Student: The target is an acetyltransferase from Actinomycetes, possibly one domain of it, and the starting design is an 89-residue minibinder.
Target sequence: MDLTISRVAWDDDDATSLRAAQRAELDLRYCGDTEPGAKPTAADMAAFLVARDADGTPVGCGGIRPLGDRGDGTPWAELKRMYVVPAVRGTGVATAVLRALEETARELGVVDLVLETGPEQPDAMRFYVREGWTEIPRFGAYADSEGSRCYALTLA
Starting binder sequence: MSIDFKIIKIKREDEVTIILTAFFRKGGEIDATIARVDEAKKEADLLKLIEDFREILKEKIEDEESLKVLEEAIERAKEKVKNGEYVEF

This is the structural model for those sequences.
Amino acid sequence: MDLTISRVAWDDDDATSLRAAQRAELDLRYCGDTEPGAKPTAADMAAFLVARDADGTPVGCGGIRPLGDRGDGTPWAELKRMYVVPAVRGTGVATAVLRALEETARELGVVDLVLETGPEQPDAMRFYVREGWTEIPRFGAYADSEGSRCYALTLA
Amino acid sequence: MSIDFKIIKIKREDEVTIILTAFFRKGGEIDATIARVDEAKKEADLLKLIEDFREILKEKIEDEESLKVLEEAIERAKEKVKNGEYVEF
């Protein structure tokens, strides 16, 4: 399968449609929107990526939200809105999108990437562990979100 | 313009997934990213997959200088494979 992975505006039509599809799926799993903290905005995101197949159909996305510097001065960022459509799950498309996000974050000067996933997303937990991410204590707005599972990757 | 390749091999029971990603950069920033996800039974010929990917990438390039950059990047990717320098999961 051939993919074109592009950096797009937050309000890109394909990006908006993919985030809406993700929202609908999460709402079914969690019986509504339970996301802790402020929702991402265009102003918060340093980058948003959309993966399209050879026909130009959007199949996956994800974004990078800078969190500033840690207490030791290390730049860090959160991956947000990581999603692939059901039809391409288990095909390596999610891995391709994740690696493009990591490379984009690296070029933005990010050293530590972090993310959160919920207890109703066991496939996501297995995916990030397989892709070399390590579980970490809950961070930021998730610190008080019982059931949240958080992961990190240090970019080289 | 520069082009960098990332090569990922994922092993599952009886299948191997190869992900070839080309990062096209202008002015130090990623301008375009093209990936090929290929699934093979048990083993993959990485050098052949890189050659097949070259042909797809050539269709995206319209000028002679950029084609020279691509050919150099392809040779670097082949050398990485010969030296075992790819990411494996």
How does the starting design sit?

Tutor: Its strands do the work. Binder strand 3 runs beside the target's first strand, where Thr33, Ala35 and Val37 make backbone-to-backbone hydrogen bonds with target Ile5, Leu3 and Met1. Strands 1 and 2 lie over target helices: binder Ile8, Ile10 and Ile19 pack around target Thr95, Ala96 and Arg99, while Phe23 reaches Ala100 and Glu103. At the rim, binder Arg25 forms salt bridges with target Glu103 and Glu107, and binder Arg36 pairs with target Asp2. Every structure here is modelled, and every effect on binding comes from a computed interface score, not a laboratory test; whether any of these designs really binds is unknown.

Student: The first round is T21L, in strand 2. What does Thr21 do beforehand?

Tutor: It has no steady contact with the target. With leucine there, the design ranks better, so T21L is carried forward into the new parent. Leu21 packs on target Ala96 and Arg99, and nearby binder Ile8 now reaches Thr95 as well. The likely reason is that a larger, greasy side chain fills space that threonine leaves unused.

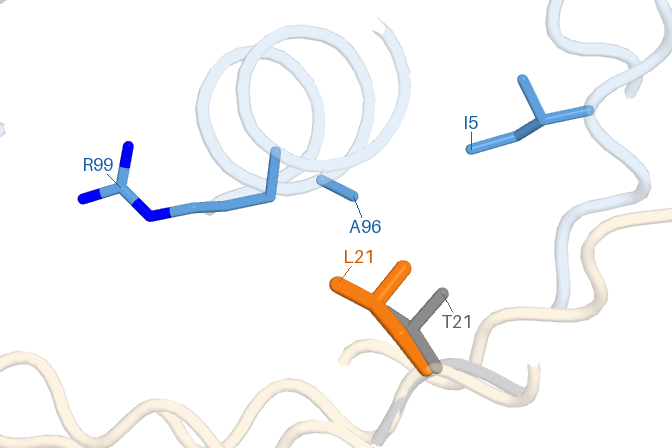
T21L on the binder, with the old side chain in gray, the new one in orange and target residues Ile5, Ala96 and Arg99 in blue. These views use one predicted model apiece and draw its polar contacts as dashes; some don't hold up in repeat predictions, and the text doesn't count them.

Student: Next come two mutations together, F23K and E39W. Phe23 packs on target Ala100 and Glu103, and Glu39, in strand 3, packs on target Thr91. What happens?

Tutor: Predicted binding is greatly reduced, and the parent stays. The prediction no longer places the binder reliably, so there are no new contacts to read. Losing the aromatic ring at 23 may matter, but the pair can't be separated here.

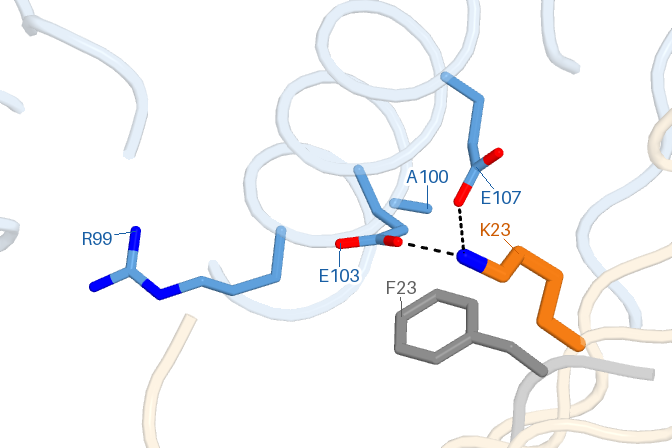
F23K on the binder, near target residues Arg99, Ala100, Glu103 and Glu107.

Student: I30V, in strand 3, is a small change. What is at stake?

Tutor: Ile30 packs on target Glu103 and Glu107, and its backbone hydrogen-bonds to Glu107. The valine version underperforms the parent in silico, so isoleucine is kept. Val30 only grazes Glu103, Thr104 and Glu107, and binder Phe23 loses its packing on Ala100. Valine is one carbon shorter, which probably leaves the contact too thin.

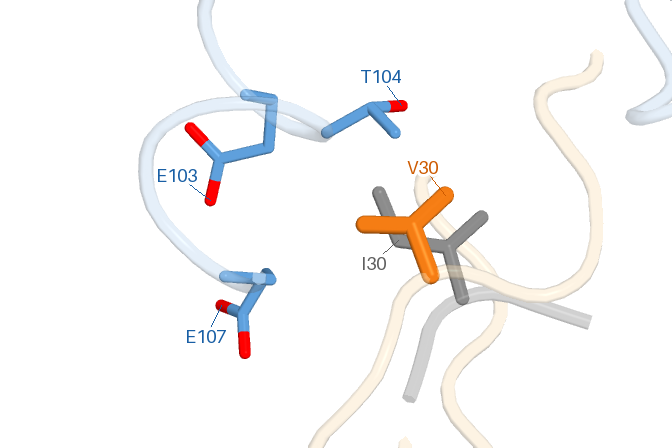
I30V on the binder, beside target residues Glu103, Thr104 and Glu107.

Student: And T33D? Thr33 packs on target Ile5 and shares a backbone-to-backbone hydrogen bond with it.

Tutor: This mutation is expected to hurt badly, and the parent is unchanged. No dependable placement of the binder comes out, so the new aspartate's contacts are unknown. A plausible reason is that a negative charge is a poor neighbour for hydrophobic Ile5.

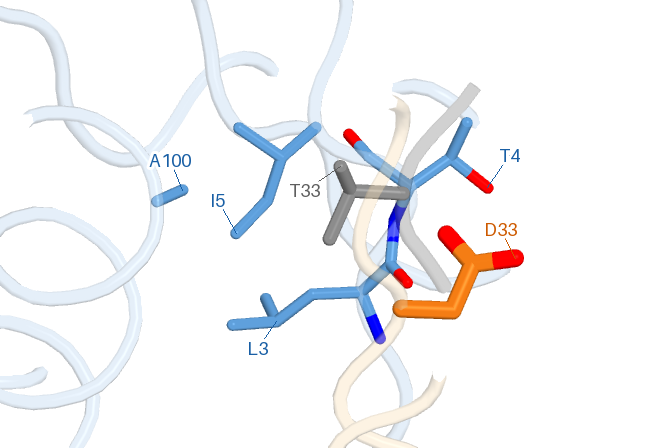
T33D on the binder, laid onto the earlier design's pose, with target residues Leu3, Thr4, Ile5 and Ala100.

Student: Two residues along is A35R. Ala35 packs on target Leu3 and pairs with it backbone to backbone. Does a longer side chain find more to hold?

Tutor: Not according to the prediction: the variant ranks far worse, and alanine stays in the parent. Again the binder's position can't be trusted, so what Arg35 would touch is open. Arginine is long and charged, and it probably doesn't suit the close packing against Leu3.

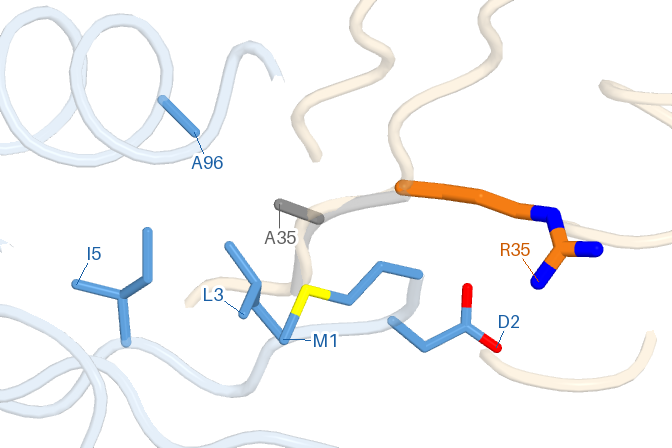
A35R on the binder, laid onto the earlier design's pose, with target residues Met1, Asp2, Leu3, Ile5 and Ala96.

Student: Between them sits Ile34, which packs on target Thr4. The round is I34A.

Tutor: Predicted binding is reduced, so Ile34 remains. Ala34 makes only slight contact with target Leu3, and binder Val37 stops packing on Val93. The simplest inference is lost bulk: alanine is too small to cover Thr4.

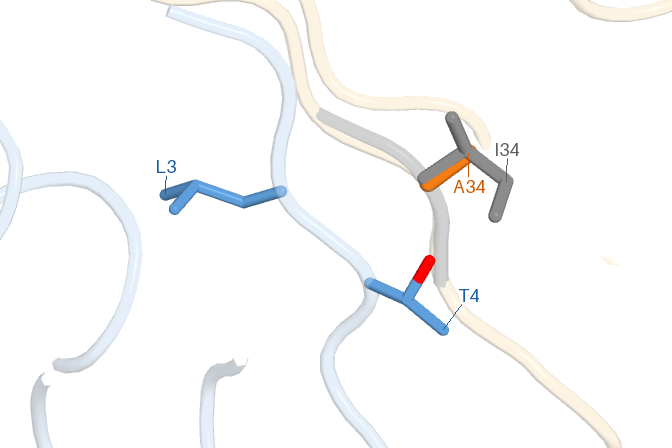
I34A on the binder, near target residues Leu3 and Thr4.

Student: Now V37I and F89Y together. Val37 bonds with Met1 through the backbone and packs on target Gly92 and Val93; Phe89, in strand 4, packs on target Arg99.

Tutor: The pair outperforms the parent in silico, and both mutations are carried forward. Ile37 keeps all of Val37's contacts. Tyr89 still packs on Arg99, adds a hydrogen bond to it and also packs on target Glu131, although binder Ile19 loses Ala96. Tyrosine's hydroxyl offers polar bonding that phenylalanine lacks, which may help, but the two mutations aren't tested apart.

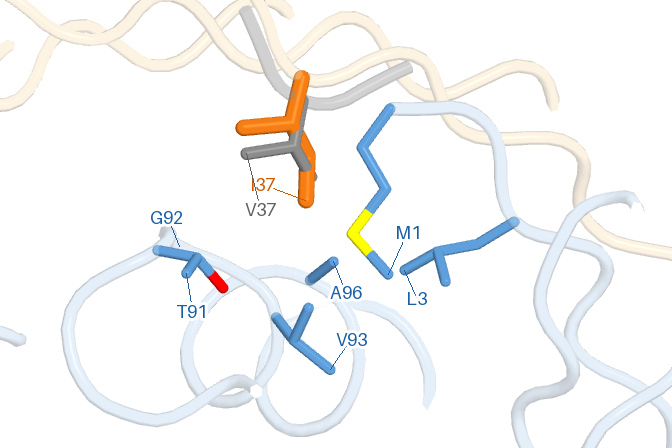
V37I on the binder, with target residues Met1, Leu3, Thr91, Gly92, Val93 and Ala96.

Student: From that parent, three change at once: F5I, A32I and D38V. Do any of the old residues touch the target?

Tutor: Only Ala32, lightly, at Ile5; binder Phe5 and Asp38 have no steady contact. The trio ranks better and becomes the new parent. Ile32 now packs on target Thr4, while Ile5 and Val38 of the binder still touch nothing steadily. Added bulk at 32 is the one visible gain, yet the contacts can't show how much the other two contribute.

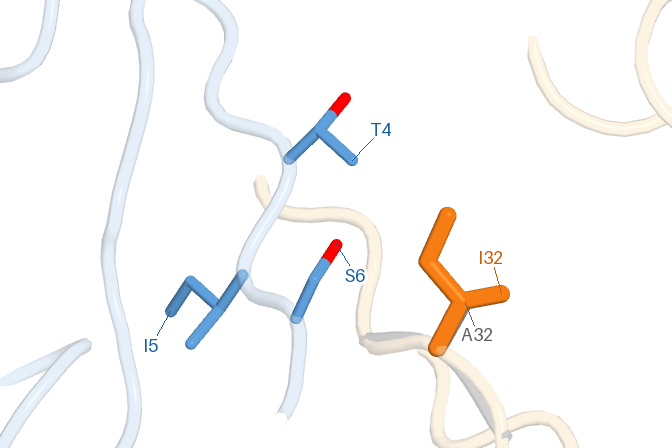
A32I on the binder, near target residues Thr4, Ile5 and Ser6.

Student: Next are I8M and R12A, both in strand 1. Ile8 packs on target Thr95 and Arg99, while Arg12 sits near Arg130, a like charge.

Tutor: Predicted binding is essentially unchanged, so the parent stands. Met8 packs on the same two residues, and Ala12 touches nothing steadily. Binder Lys6 gains a salt bridge with Glu103, and Tyr89 gains packing on Arg130. Methionine is also hydrophobic and of similar size, which fits the unchanged contacts at 8.

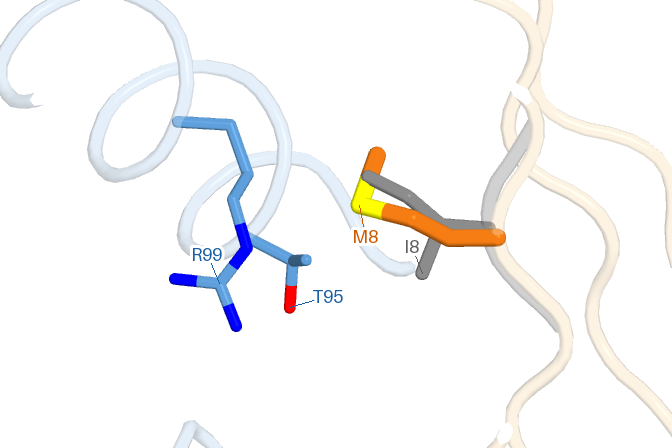
I8M on the binder, beside target residues Thr95 and Arg99.

Student: Then I10F, R25L and R36G. That changes a residue packed on target Thr95 and two arginines with salt bridges, Arg25 to Glu103 and Glu107, Arg36 to Asp2.

Tutor: The triple mutant ranks far worse, and none of it is kept. The prediction doesn't settle on a believable placement, so the replacements' contacts can't be described. Removing two positive charges that face acidic residues is a likely contributor, but no single change can be blamed.

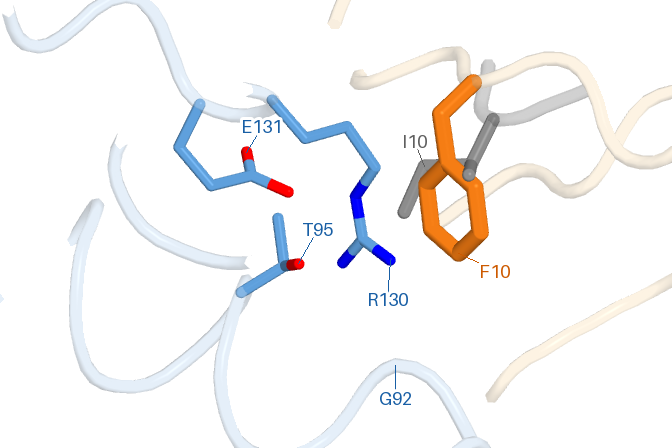
I10F on the binder, laid onto the earlier design's pose, with target residues Gly92, Thr95, Arg130 and Glu131.

Student: E29K reverses a charge. Glu29 lightly touches target Arg7 and Glu107. Does the reversal matter?

Tutor: Hardly: the variant ranks level with the parent, which is retained. Lys29 grazes Glu107 but no longer Arg7, and binder Tyr89 shifts its packing from Arg99 to Arg130. With one basic and one acidic target residue nearby, either charge may find both a partner and a repeller.

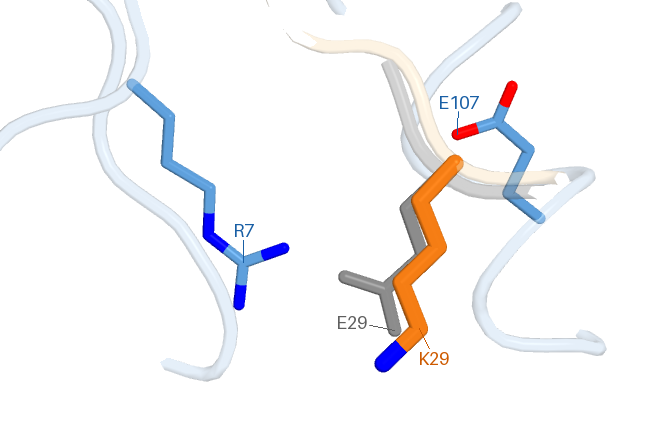
E29K on the binder, with target residues Arg7 and Glu107.

Student: Now R25Y with A35N, so Arg25's salt bridges and Ala35's place against Leu3 both change.

Tutor: Predicted binding falls sharply, and the parent holds. Tyr25 still packs on Glu107 but has no salt bridge, and Asn35 keeps the backbone bond with Leu3 without the packing. Elsewhere, Ile10 loses Thr95, Thr33 loses its packing on Ile5, and Ile30 loses its backbone bond to Glu107. New salt bridges from binder Lys6 to Glu103 and Glu29 to Arg7 don't make up for this in the ranking. Tyrosine has no positive charge for the two glutamates, a likely part of the cost, though the pair stays unseparated.

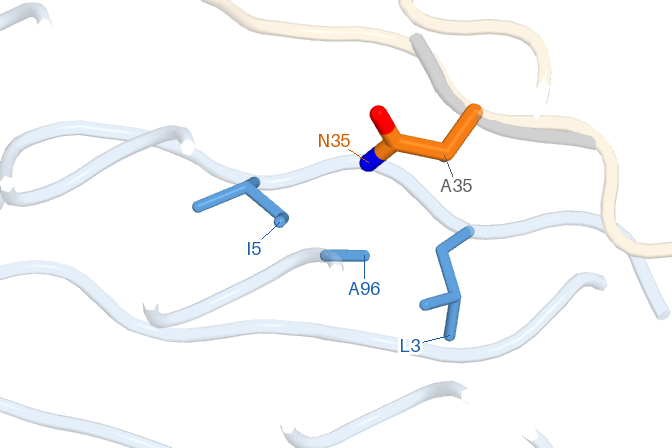
A35N on the binder, near target residues Leu3, Ile5 and Ala96.

Student: What about E29M, I37Q and E39Q? Glu29 and Glu39 make only light contacts, the latter with target Gly90 and Thr91, but Ile37 packs on Gly92 and Val93.

Tutor: Together they're expected to hurt, and the parent is kept. Met29 packs on target Glu107 and Leu108. Gln37 keeps the backbone bond with Met1 and its side chain bonds to the backbone of Thr91, but its packing moves to Thr91, away from Gly92 and Val93. Gln39 just grazes Gly90. Polar glutamine is probably a weaker match for Val93 than isoleucine, though the other two mutations cloud that reading.

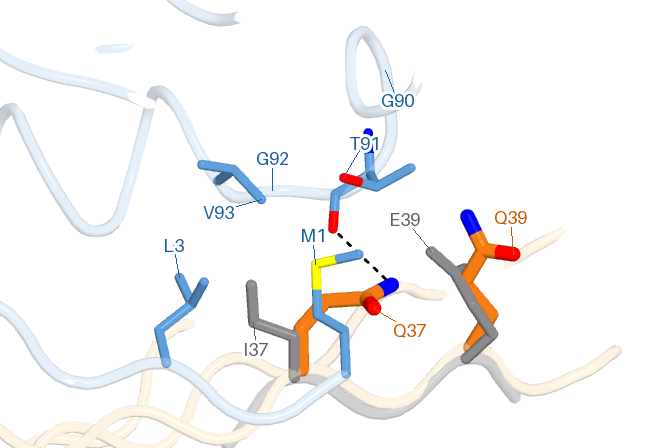
I37Q and E39Q on the binder, with target residues Met1, Leu3, Gly90, Thr91, Gly92 and Val93.

Student: F23Q comes alone, at the phenylalanine that packs on Ala100 and Glu103.

Tutor: It ranks worse than the parent, so Phe23 stays. Gln23 packs on Glu103 only, even as binder Lys6 gains a salt bridge there. The likely loss is hydrophobic contact with Ala100, which a polar side chain doesn't replace.

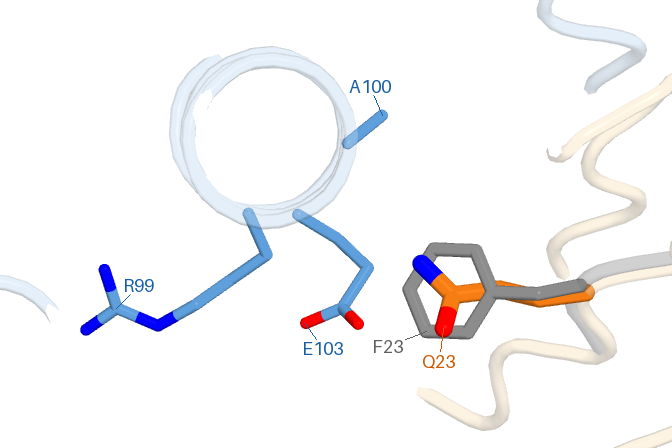
F23Q on the binder, beside target residues Arg99, Ala100 and Glu103.

Student: And R25D, E39D and K60M? Besides Arg25 and Glu39, this changes Lys60, in the helix, which lightly touches target Thr4.

Tutor: Predicted binding is far weaker, and the parent remains. None of the three new residues has a steady contact. Ile10 loses Thr95 and Ile32 loses Thr4, while Lys6 gains a salt bridge with Glu103. Aspartate would put a negative charge near Glu103 and Glu107, so repulsion is a reasonable suspicion, but the mutations come as a set.

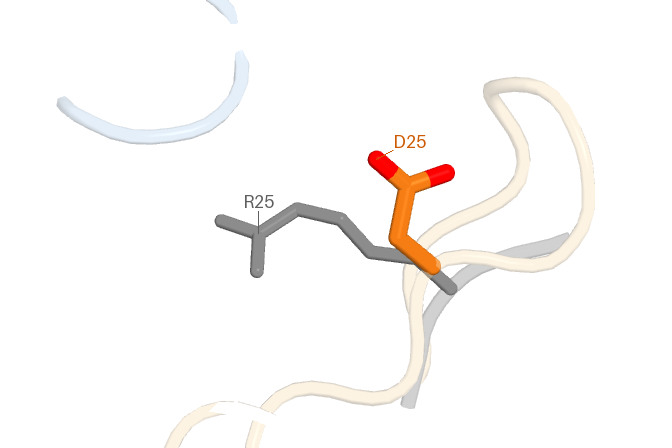
R25D on the binder, with the old binder laid onto the new pose and no target residue close enough to be drawn.

Student: So which design comes out best overall?

Tutor: The parent formed by T21L, then V37I with F89Y, then F5I, A32I and D38V. It ranks far better than the starting design, with a confidently predicted interface.
Best design sequence: MSIDIKIIKIKREDEVTIILLAFFRKGGEIDITIARIVEAKKEADLLKLIEDFREILKEKIEDEESLKVLEEAIERAKEKVKNGEYVEY

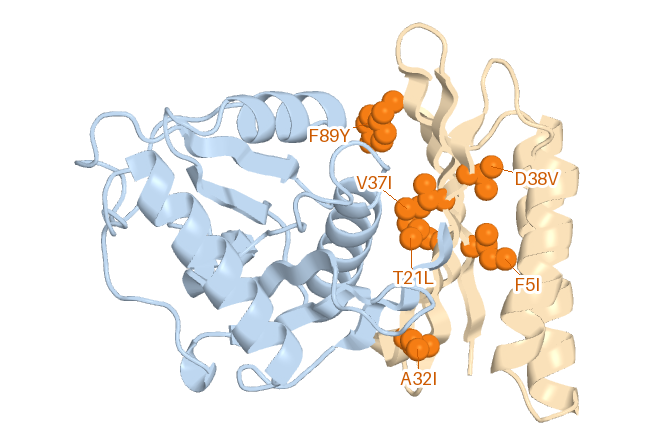
The whole final complex, with the target in pale blue, the binder in pale orange and the side chains that differ from the start as orange spheres.

Student: What does this target want from a binder?

Tutor: The predictions favor a hydrophobic core with charges at its edge. Over the target's helices, they favor leucine at 21, phenylalanine at 23 and isoleucine at 30; position 8 accepts isoleucine or methionine. Along the target's first strand, they favor Thr33, a small Ala35 and a bulky Ile34, and they disfavor aspartate at 33 and arginine at 35. Isoleucine at 32 and 37 and tyrosine at 89 look favorable, but each arrives with other mutations.

At the rim, keeping Arg25 opposite Glu103 and Glu107 looks wise: leucine, tyrosine and aspartate there all appear in much lower-ranked designs, though never alone. Arg36 opposite Asp2 deserves the same caution. Position 29 tolerates either charge. Above all, the predictions advise against trimming packed side chains or putting polar ones in their place, even when a new salt bridge or hydrogen bond appears nearby.